# Fitting a nanobody to the helices of FliT

This site on the flagellar protein FliT posed a problem of mixed chemistry. Its helices displayed aromatic and aliphatic side chains, which favor burial, beside charged ones, which give up their water only at a cost. A binder had to accommodate both.

The target sequence was: MNHAPHLYFAWQQLVEKSQLMLRLATEEQWDELIASEMAYVNAVQEIAHLTEEVDPSTTMQEQLRPMLRLILDNESKVKQLLQIRMDELAKLVGQSSVQKSVLSAYGDQGGFVLAPQDNLF

The starting nanobody sequence was: QVQLVESGGGVVQPGRSLRLSCAASGFTFSDYSTGWYRQAPGKQRELVAYIFSISGIARYADSVKGRFTISRDNSKNTMYLQMNSLKPEDTAVYYCARLDMRELFKYYWGQGTQVTVSS

The predicted pose of the binder on its target:
């Protein structure tokens, strides 16, 4: 069976998924981005399997190269946006730890979340 | 020159653990999606676990979920597969792989390390 139409279609799907991931990252829809990564990785693996069986012709490689360039550019942008988000979360966690210490020092008015501990220190 | 070298395979009893290592040279693991495949005699090579380069999120085959853990130590440029609660059906040659197509149509596989689970 001729695999060339399947390979080209698989690459088109990967482009679309990379564009979706970039849009989700740009719009800060992080839960949706995480969910979309599974479909993206599955699409990459499909391409790897198809290409392992038969090397694409020179003509096919020339058609695919612009798609690869776009995909890699989108991946780079998504990775950059994720790193910025992870750095923001790391700062918030650090601030939250300081707030938790302050709450422990001055007591718990509402009761169920923190047991009084060695308050004390 | 890109190389991937697996180690840590062996013969173990069911229910025991093994940790496989994959040392990479010629590239940095953190820049690529990488993972583990395995091939049992007479079967096709199958994906076991991988780490997605963009998010760092790990994904596992259903047959190993909850028992295997993939990780990477970027300071040593080494990837690991912790295999707990091993079963006879886990017997295979395990291959470390670079799954990312960053270099168009180039795939990189290690030489493989044998894991045998038998009583």
């Amino acid at each position: 069976m001729n695999h060339a139409p399947h390979l080209y279609f698989a690459w088109q799907q990967l482009v679309e998924k990379s564009q979706l991931m970039l849009r989700l990252a740009t719009e800060e829809q992080w839960d949706e981005l995480i969910a979309s990564e599974m479909a993206y990785v599955n699409a990459v693996q499909e391409i790897a399997h198809l290409t392992e069986e038969v090397d694409p012709s020179t003509t096919m490689q020339e058609q695919l190269r612009p798609m690869l360039r776009l995909i890699l550019d989108n991946e780079s942008k998504v990775k950059q946006l994720l790193q910025i988000r992870m750095d923001e979360l790391a700062k918030l966690v650090g601030q939250s730890s300081v707030q938790k210490s302050v709450l422990s020092a001055y007591g718990d008015q509402g009761g169920f979340v923190l047991a009084p501990q060695d308050n004390l220190f | 020159q890109v190389q991937l070298v697996e180690s840590g395979g062996g013969v173990v009893q069911p229910g025991r653990s093994l940790r496989l290592s994959c040392a990479a040279s010629g590239f940095t693991f953190s820049d690529y999606s990488t993972g583990w495949y395995r091939q049992a005699p007479g079967k096709q090579r199958e994906l076991v676990a991988y780490i997605f380069s963009i998010s760092g999120i790990a994904r596992y085959a259903d047959s190993v979920k909850g028992r295997f853990t993939i990780s990477r130590d970027n300071s040593k440029n080494t990837m690991y597969l912790q295999m707990n609660s091993l079963k006879p059906e886990d017997t295979a040659v395990y291959y470390c792989a670079r799954l990312d197509m960053r270099e168009l149509f180039k795939y990189y596989w290690g030489q493989g390390t044998q894991v045998t689970v038998s009583s």

Residues were numbered sequentially along each chain, without an antibody numbering scheme. Every structure and every effect on binding was a computational prediction, with nothing measured.

In the starting model, the binder's CDR2 loop lay across target I34, E37, V41 and V78, while CDR3 reached target W11, A48 and L68. Each round mutated the working design, meaning the best design up to that point.

## CDR3 near target W11, CDR2 near target V78

In round 1, the binder was changed by I54→V + F105→V + K106→R, and predicted binding improved. Binder F105 had touched target W11, T51, P56, Q61 and L64. In a shifted pose, V105 kept W11 and settled against target V44, I47 and A48. Binder K106 had lacked a steady partner, whereas R106 lay on target T51 and formed a salt bridge with D55. Binder V54 retained isoleucine's contacts with target E75, V78 and K79.

Both the rearranged packing and the new charge pair could have helped, but no mutation was tested separately. All three were carried forward.

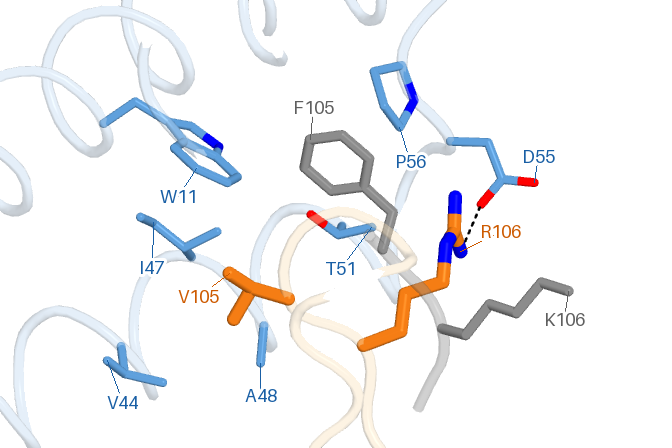
F105→V + K106→R near target W11, V44 and D55, with the old binder laid onto the new pose (old side chains gray, new ones orange, target residues blue). Each close-up shows one of several predicted models, with close polar atoms joined by dashes; some don't hold up in repeat predictions, and the text doesn't count them.

Introduced into the working design in round 2, L99→S produced a large loss in predicted binding. Binder L99 had come to rest on target V44 in the previous round, and the serine variant had no reliable pose. A short, polar side chain probably could not cover that nonpolar surface. Leucine stayed.

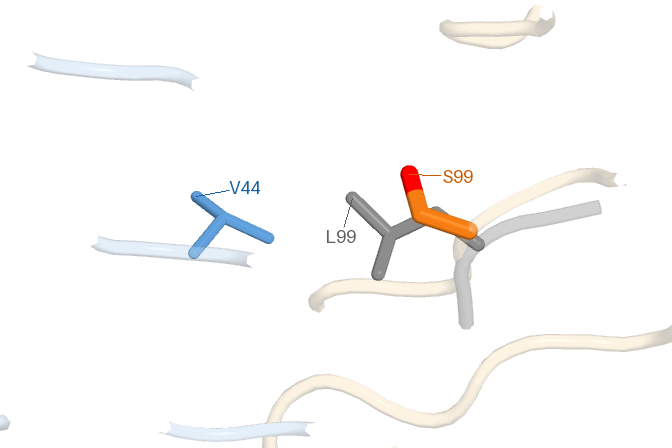
L99→S beside target V44.

Round 3's binder, with V54→T + V105→Y, was predicted to be a much weaker hit than the working design. It could not be placed with confidence, so there were no new contacts to interpret. Threonine added a hydroxyl where valine had met target V78, and tyrosine added a bulky ring where valine had fitted against target W11 and V44. Either could have been responsible, and neither was kept.

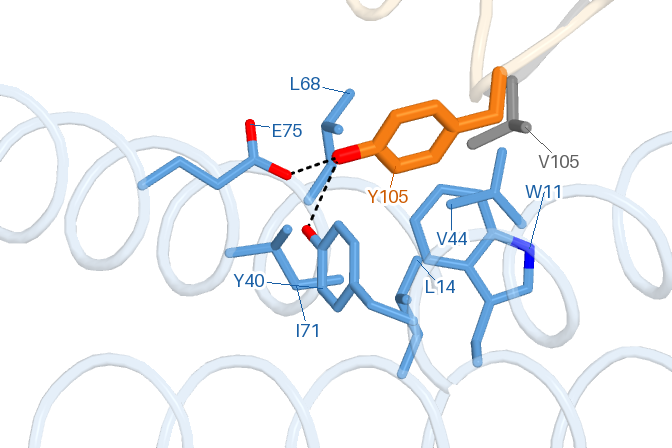
V105→Y among target W11, L14, V44 and L68.

In round 4, V54→N + I57→H probably left the binder holding FliT far less tightly, as computed. Binder V54 had leaned on target E75, V78 and K79, while I57 had only grazed target I34, E37, G110 and G111. Again no dependable pose emerged. Making two aliphatic CDR2 residues more polar may have weakened the loop's packing, and the variant was dropped.

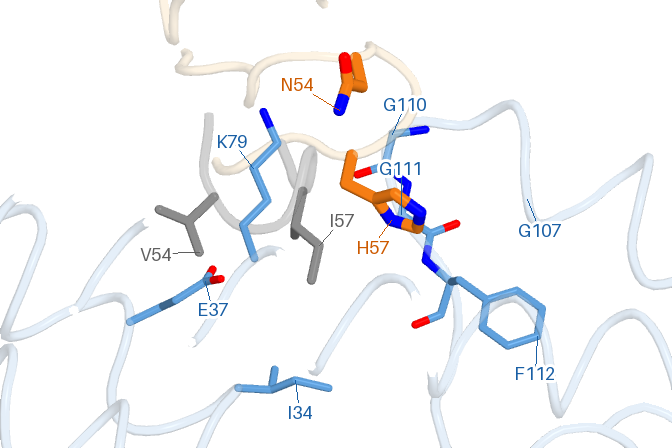
V54→N + I57→H laid onto the earlier design's pose, near target I34, E37 and K79.

Round 5 brought S53→V + L104→M, and what followed was enhanced binding in the model. Binder residue 53 stayed peripheral, brushing target K79 as serine and both E75 and K79 as valine. Binder L104 had contacted target W11, Q61 and L68, yet M104 retained only Q61. Methionine's flexibility can suit an uneven surface, but these contacts did not explain the gain. Both mutations entered the working design.

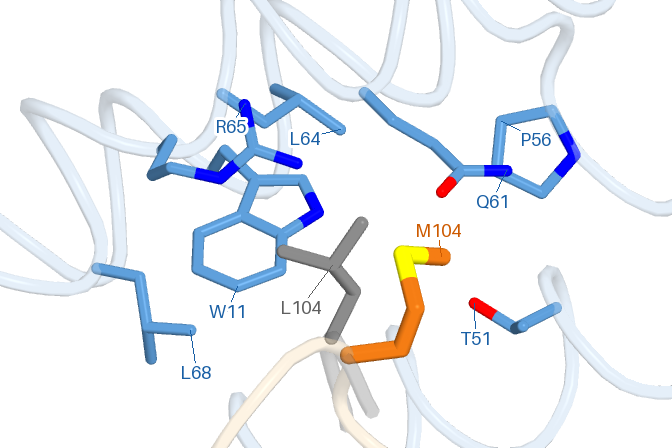
L104→M near target W11, P56, Q61 and L68.

## The helical face and its acidic edges

In round 6, F52→R + R59→K + V105→Y caused a large drop in computed binding. Binder F52 had covered target M21, E37, Y40 and V41, and R52 kept much of that packing while forming salt bridges with E37 and E75. Binder K59 lost arginine's salt bridge to target E37 and hydrogen bond to the I34 backbone, though it gained a hydrogen bond to N42. Binder Y105 reached target L14 but left A48 as the pose shifted.

The new salt bridges evidently did not offset the combined costs, perhaps because burying a charge is expensive. The working design stood.

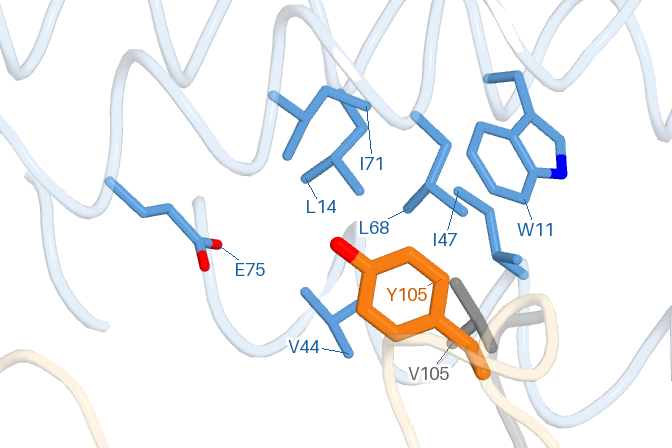
V105→Y against target W11, L14, V44 and I47.

With V54→L alone, the binder of round 7 was a far weaker predicted hit. Leucine touched the same target residues as valine, E75, V78 and K79, so the contacts offered no explanation. Shape was a plausible cause: valine, like the original isoleucine, branches next to the backbone, whereas leucine carries its fork farther out. Valine was retained.

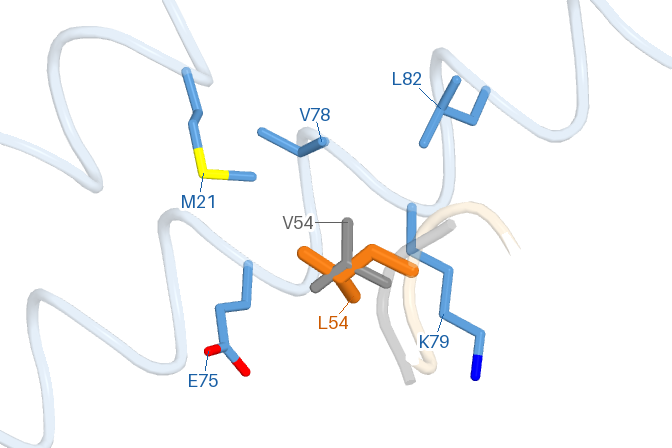
V54→L beside target E75, V78 and K79.

Round 8's V54→S + I57→F + M104→D was expected to leave the binder much less tightly bound. In a shifted pose, binder S54 merely brushed target E75, F57 lost isoleucine's contact with target I34, and D104 hardly reached target Q61. The hydrogen bond from binder Y37 to target Q45 also disappeared. Packing had thinned in both loops, so no single mutation could be blamed, and all were discarded.

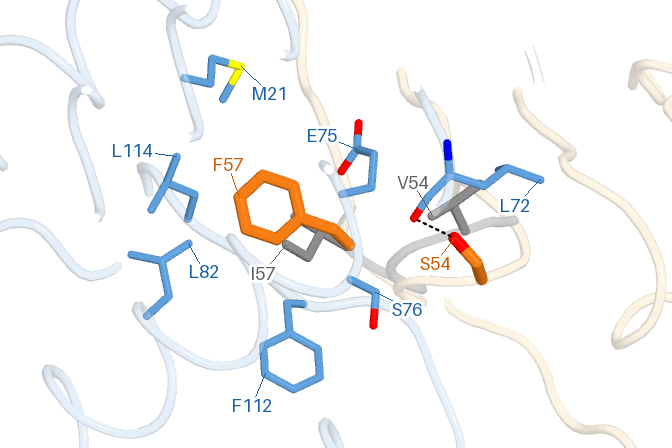
V54→S + I57→F near target M21, E75 and F112, with the old binder laid onto the new pose.

In round 9, the binder received R59→K + R106→I + Y107→R, and modelled binding was severely impaired. Binder K59 kept only target M38, and I106 had no steady partner, so the salt bridges to target E37 and D55 were gone. Binder R107 stayed on target A48, adding a hydrogen bond to its backbone and a contact with E52. The pose moved, and binder V105 lost target W11. The missing charge pairs may have outweighed the additions, and the variant was set aside.

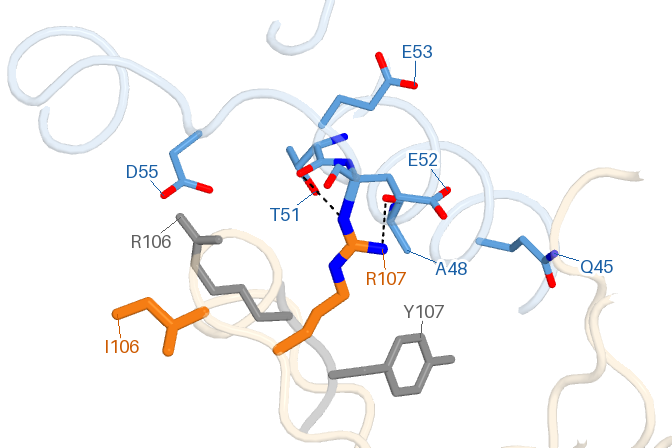
R106→I + Y107→R near target A48, T51, E52 and D55.

Made in round 10, I57→L + M104→D + R106→Y produced a steep fall in predicted binding. Binder L57 kept target I34 and added F121, but D104 lost target Q61. Binder Y106 hydrogen-bonded to target D55 in place of the salt bridge, and in the shifted pose binder L99 left target V44. Adding an acid and removing a base plausibly suited this acidic edge poorly. Nothing was carried forward.

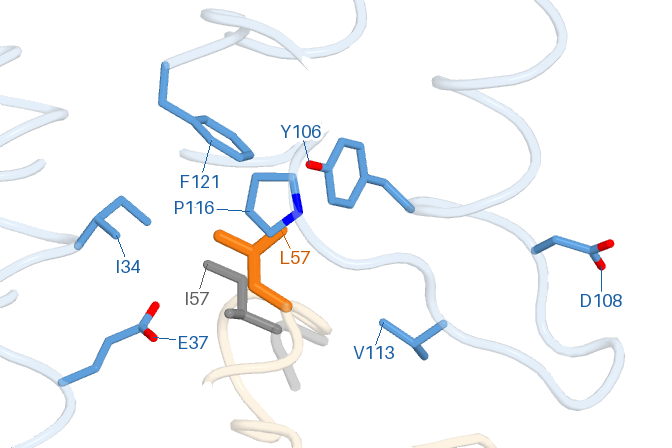
I57→L near target I34, E37 and F121.

## CDR2 around target I34 and V41

The round 11 binder, carrying I57→F, was predicted to be a hit comparable to the working design. Isoleucine had rested on target I34, whereas phenylalanine met F112 in a target loop. One nonpolar contact apparently substituted for another. With no advantage to the exchange, I57 stayed.

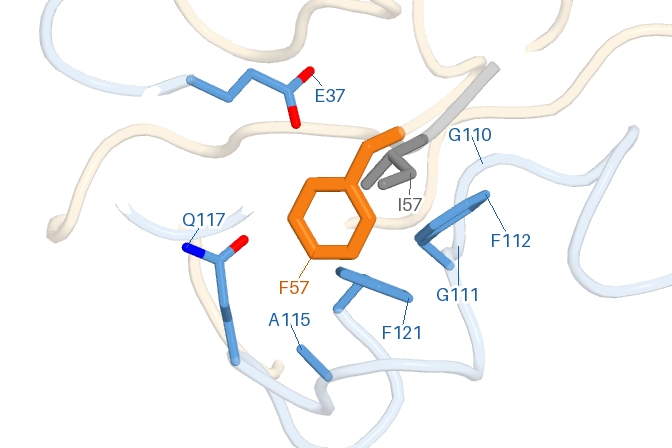
I57→F near target E37, F112 and F121.

In round 12, Y50→V probably loosened binding, according to the model. Binder Y50 had lain against target V41, and valine made no lasting contact. Hydrophobic character alone seemed insufficient when the side chain was too short to reach its partner. Tyrosine was kept.

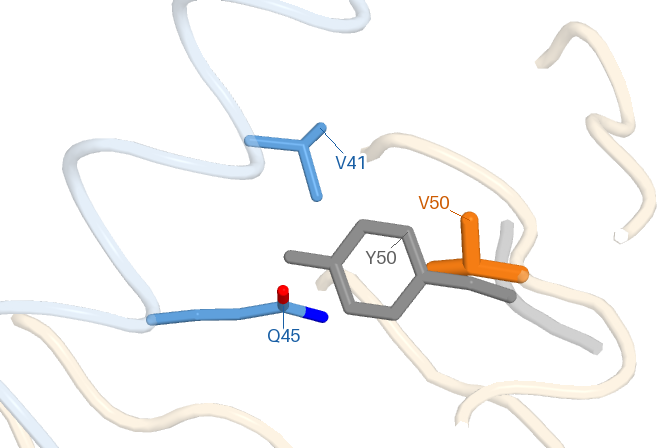
Y50→V opposite target V41 and Q45.

Round 13 changed the binder by F52→W + V53→D + V105→I, with essentially no net effect on predicted binding. Although the pose shifted, binder W52 kept target M21, E37, Y40 and V41, and binder I105 kept target W11, V44, I47 and A48. Binder D53 replaced a glancing contact with a negative charge close to target E75. The tie could have reflected either neutral mutations or opposing effects, and the working design was unchanged.

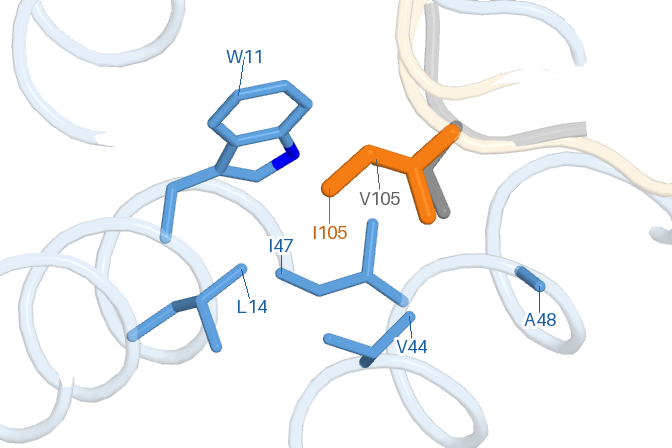
V105→I among target W11, V44, I47 and A48.

Introduced in round 14, V54→R + I57→D + A58→N brought a large computed loss of binding. Binder V54 had sat against target E75, V78 and K79, and I57 against target I34, while binder A58 had no consistent partner. The variant yielded no trustworthy pose and was rejected. Putting charges at two packing positions was a likely cause, though there were no contacts to confirm it.

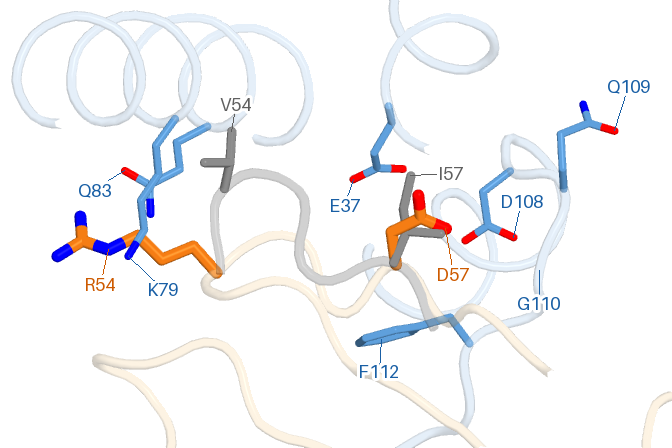
V54→R + I57→D laid onto the earlier design's pose, near target E37, K79 and F112.

## The W11 patch and the neighboring CDR2 contacts

With V105→I alone, the binder of round 15 was a stronger predicted hit than the working design. Isoleucine touched the same target residues as valine: W11, V44, I47 and A48. The pose adjusted, bringing binder R102 against target L72 and giving binder M104 a backbone hydrogen bond with target T51. One extra carbon probably filled the patch better while preserving valine's branching.

I105 was carried forward. In hindsight, F52→W, V53→D or both had probably masked its benefit in round 13.

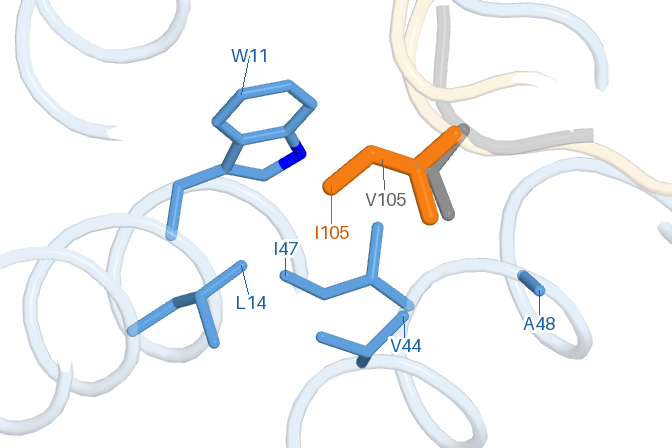
V105→I beside target W11, L14, V44, I47 and A48.

In round 16, V54→T + S55→I was predicted to leave the binder gripping FliT much less tightly. Binder T54 kept target V78 and K79 but lost E75. Binder I55 gained packing against target M21, E37 and L82 at the price of serine's hydrogen bond to E37. The pose shifted, and binder R45 lost its salt bridge with target E52. Covering a carboxylate while removing its hydrogen-bond partner may have been costly, although threonine had also appeared in the unfavorable round 3. Neither mutation was adopted.

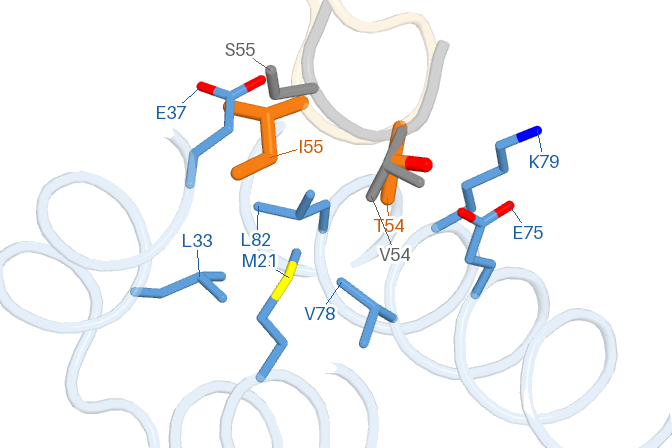
V54→T + S55→I near target M21, E37, V78 and K79.

Round 17 altered the binder by F52→L + I57→Y + M104→E, and a large impairment of modelled binding followed. In the working design, binder M104 by then nestled among target W11, P56, Q61, L64, R65 and L68, whereas glutamate only skimmed L68. Binder L52 kept target V41 but lost E37 and Y40, and binder Y57 gave up target I34 and F112. The pose moved as well. A carboxylate seemed ill suited to methionine's largely nonpolar niche, but the CDR2 losses could have mattered as much. The variant was discarded.

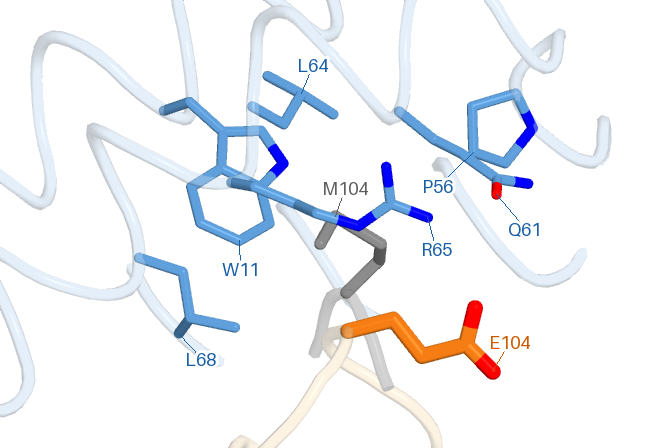
M104→E near target W11, Q61, L64 and L68.

In round 18, I105→F produced a large loss in predicted binding. The ring kept target W11, V44 and I47 and reached L14 and L68, but left A48. Elsewhere, binder I57 lost target I34, binder R102 lost target L72, and binder M104 lost its hydrogen bond with target T51. Restoring the starting residue apparently added more bulk than the remodelled interface could comfortably hold, so isoleucine stayed.

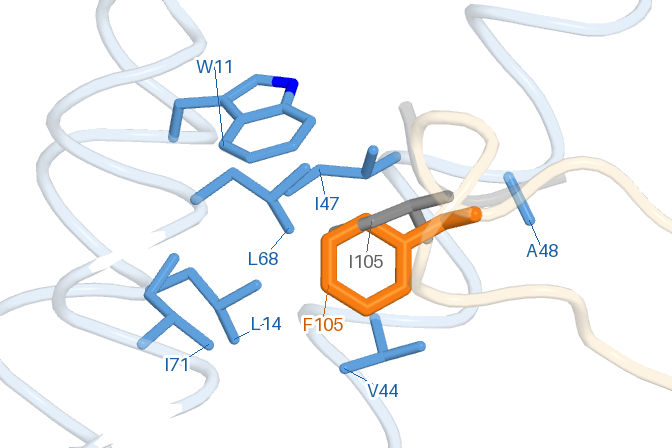
I105→F among target W11, L14, I47 and L68.

## The whole interface

The best design was the one from round 15, carrying S53→V + I54→V + L104→M + F105→I + K106→R. It was predicted to bind far better than the starting nanobody, and its interface was modelled with confidence.

Its sequence was: QVQLVESGGGVVQPGRSLRLSCAASGFTFSDYSTGWYRQAPGKQRELVAYIFVVSGIARYADSVKGRFTISRDNSKNTMYLQMNSLKPEDTAVYYCARLDMREMIRYYWGQGTQVTVSS

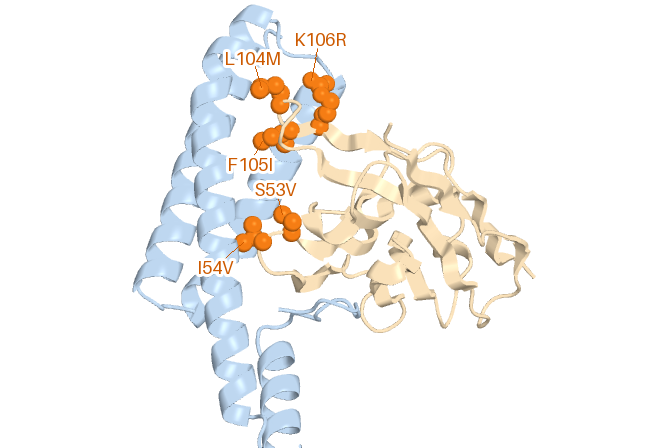
The final complex, with FliT pale blue, the binder pale orange and the side chains that differ from the start shown as orange spheres.

In CDR3, the predictions favored well-fitted nonpolar side chains. Single mutations supported leucine at binder position 99, against target V44, and isoleucine over valine or phenylalanine at 105, against the target's W11 patch. Evidence for binder M104 in the adjoining niche and binder R106 opposite target D55 came only from combined mutations.

In CDR2, they favored valine over leucine at 54 and the reach of tyrosine at 50, while 57 accepted isoleucine or phenylalanine. Less directly, they supported an aromatic ring at 52, a small hydrogen-bond donor at 55 for target E37, and arginine at 59. The binder's framework also met target E52, V113, P116 and Q117, but those framework positions were never varied.

The predictions generally disfavored polar or charged replacements at the binder's packing positions 54, 99 and 104, aromatic bulk at 105, and combinations that removed the salt bridge to target D55. What they favored overall was nonpolar packing of suitable size and shape across the helices, with polar partners kept for the acids at the edges.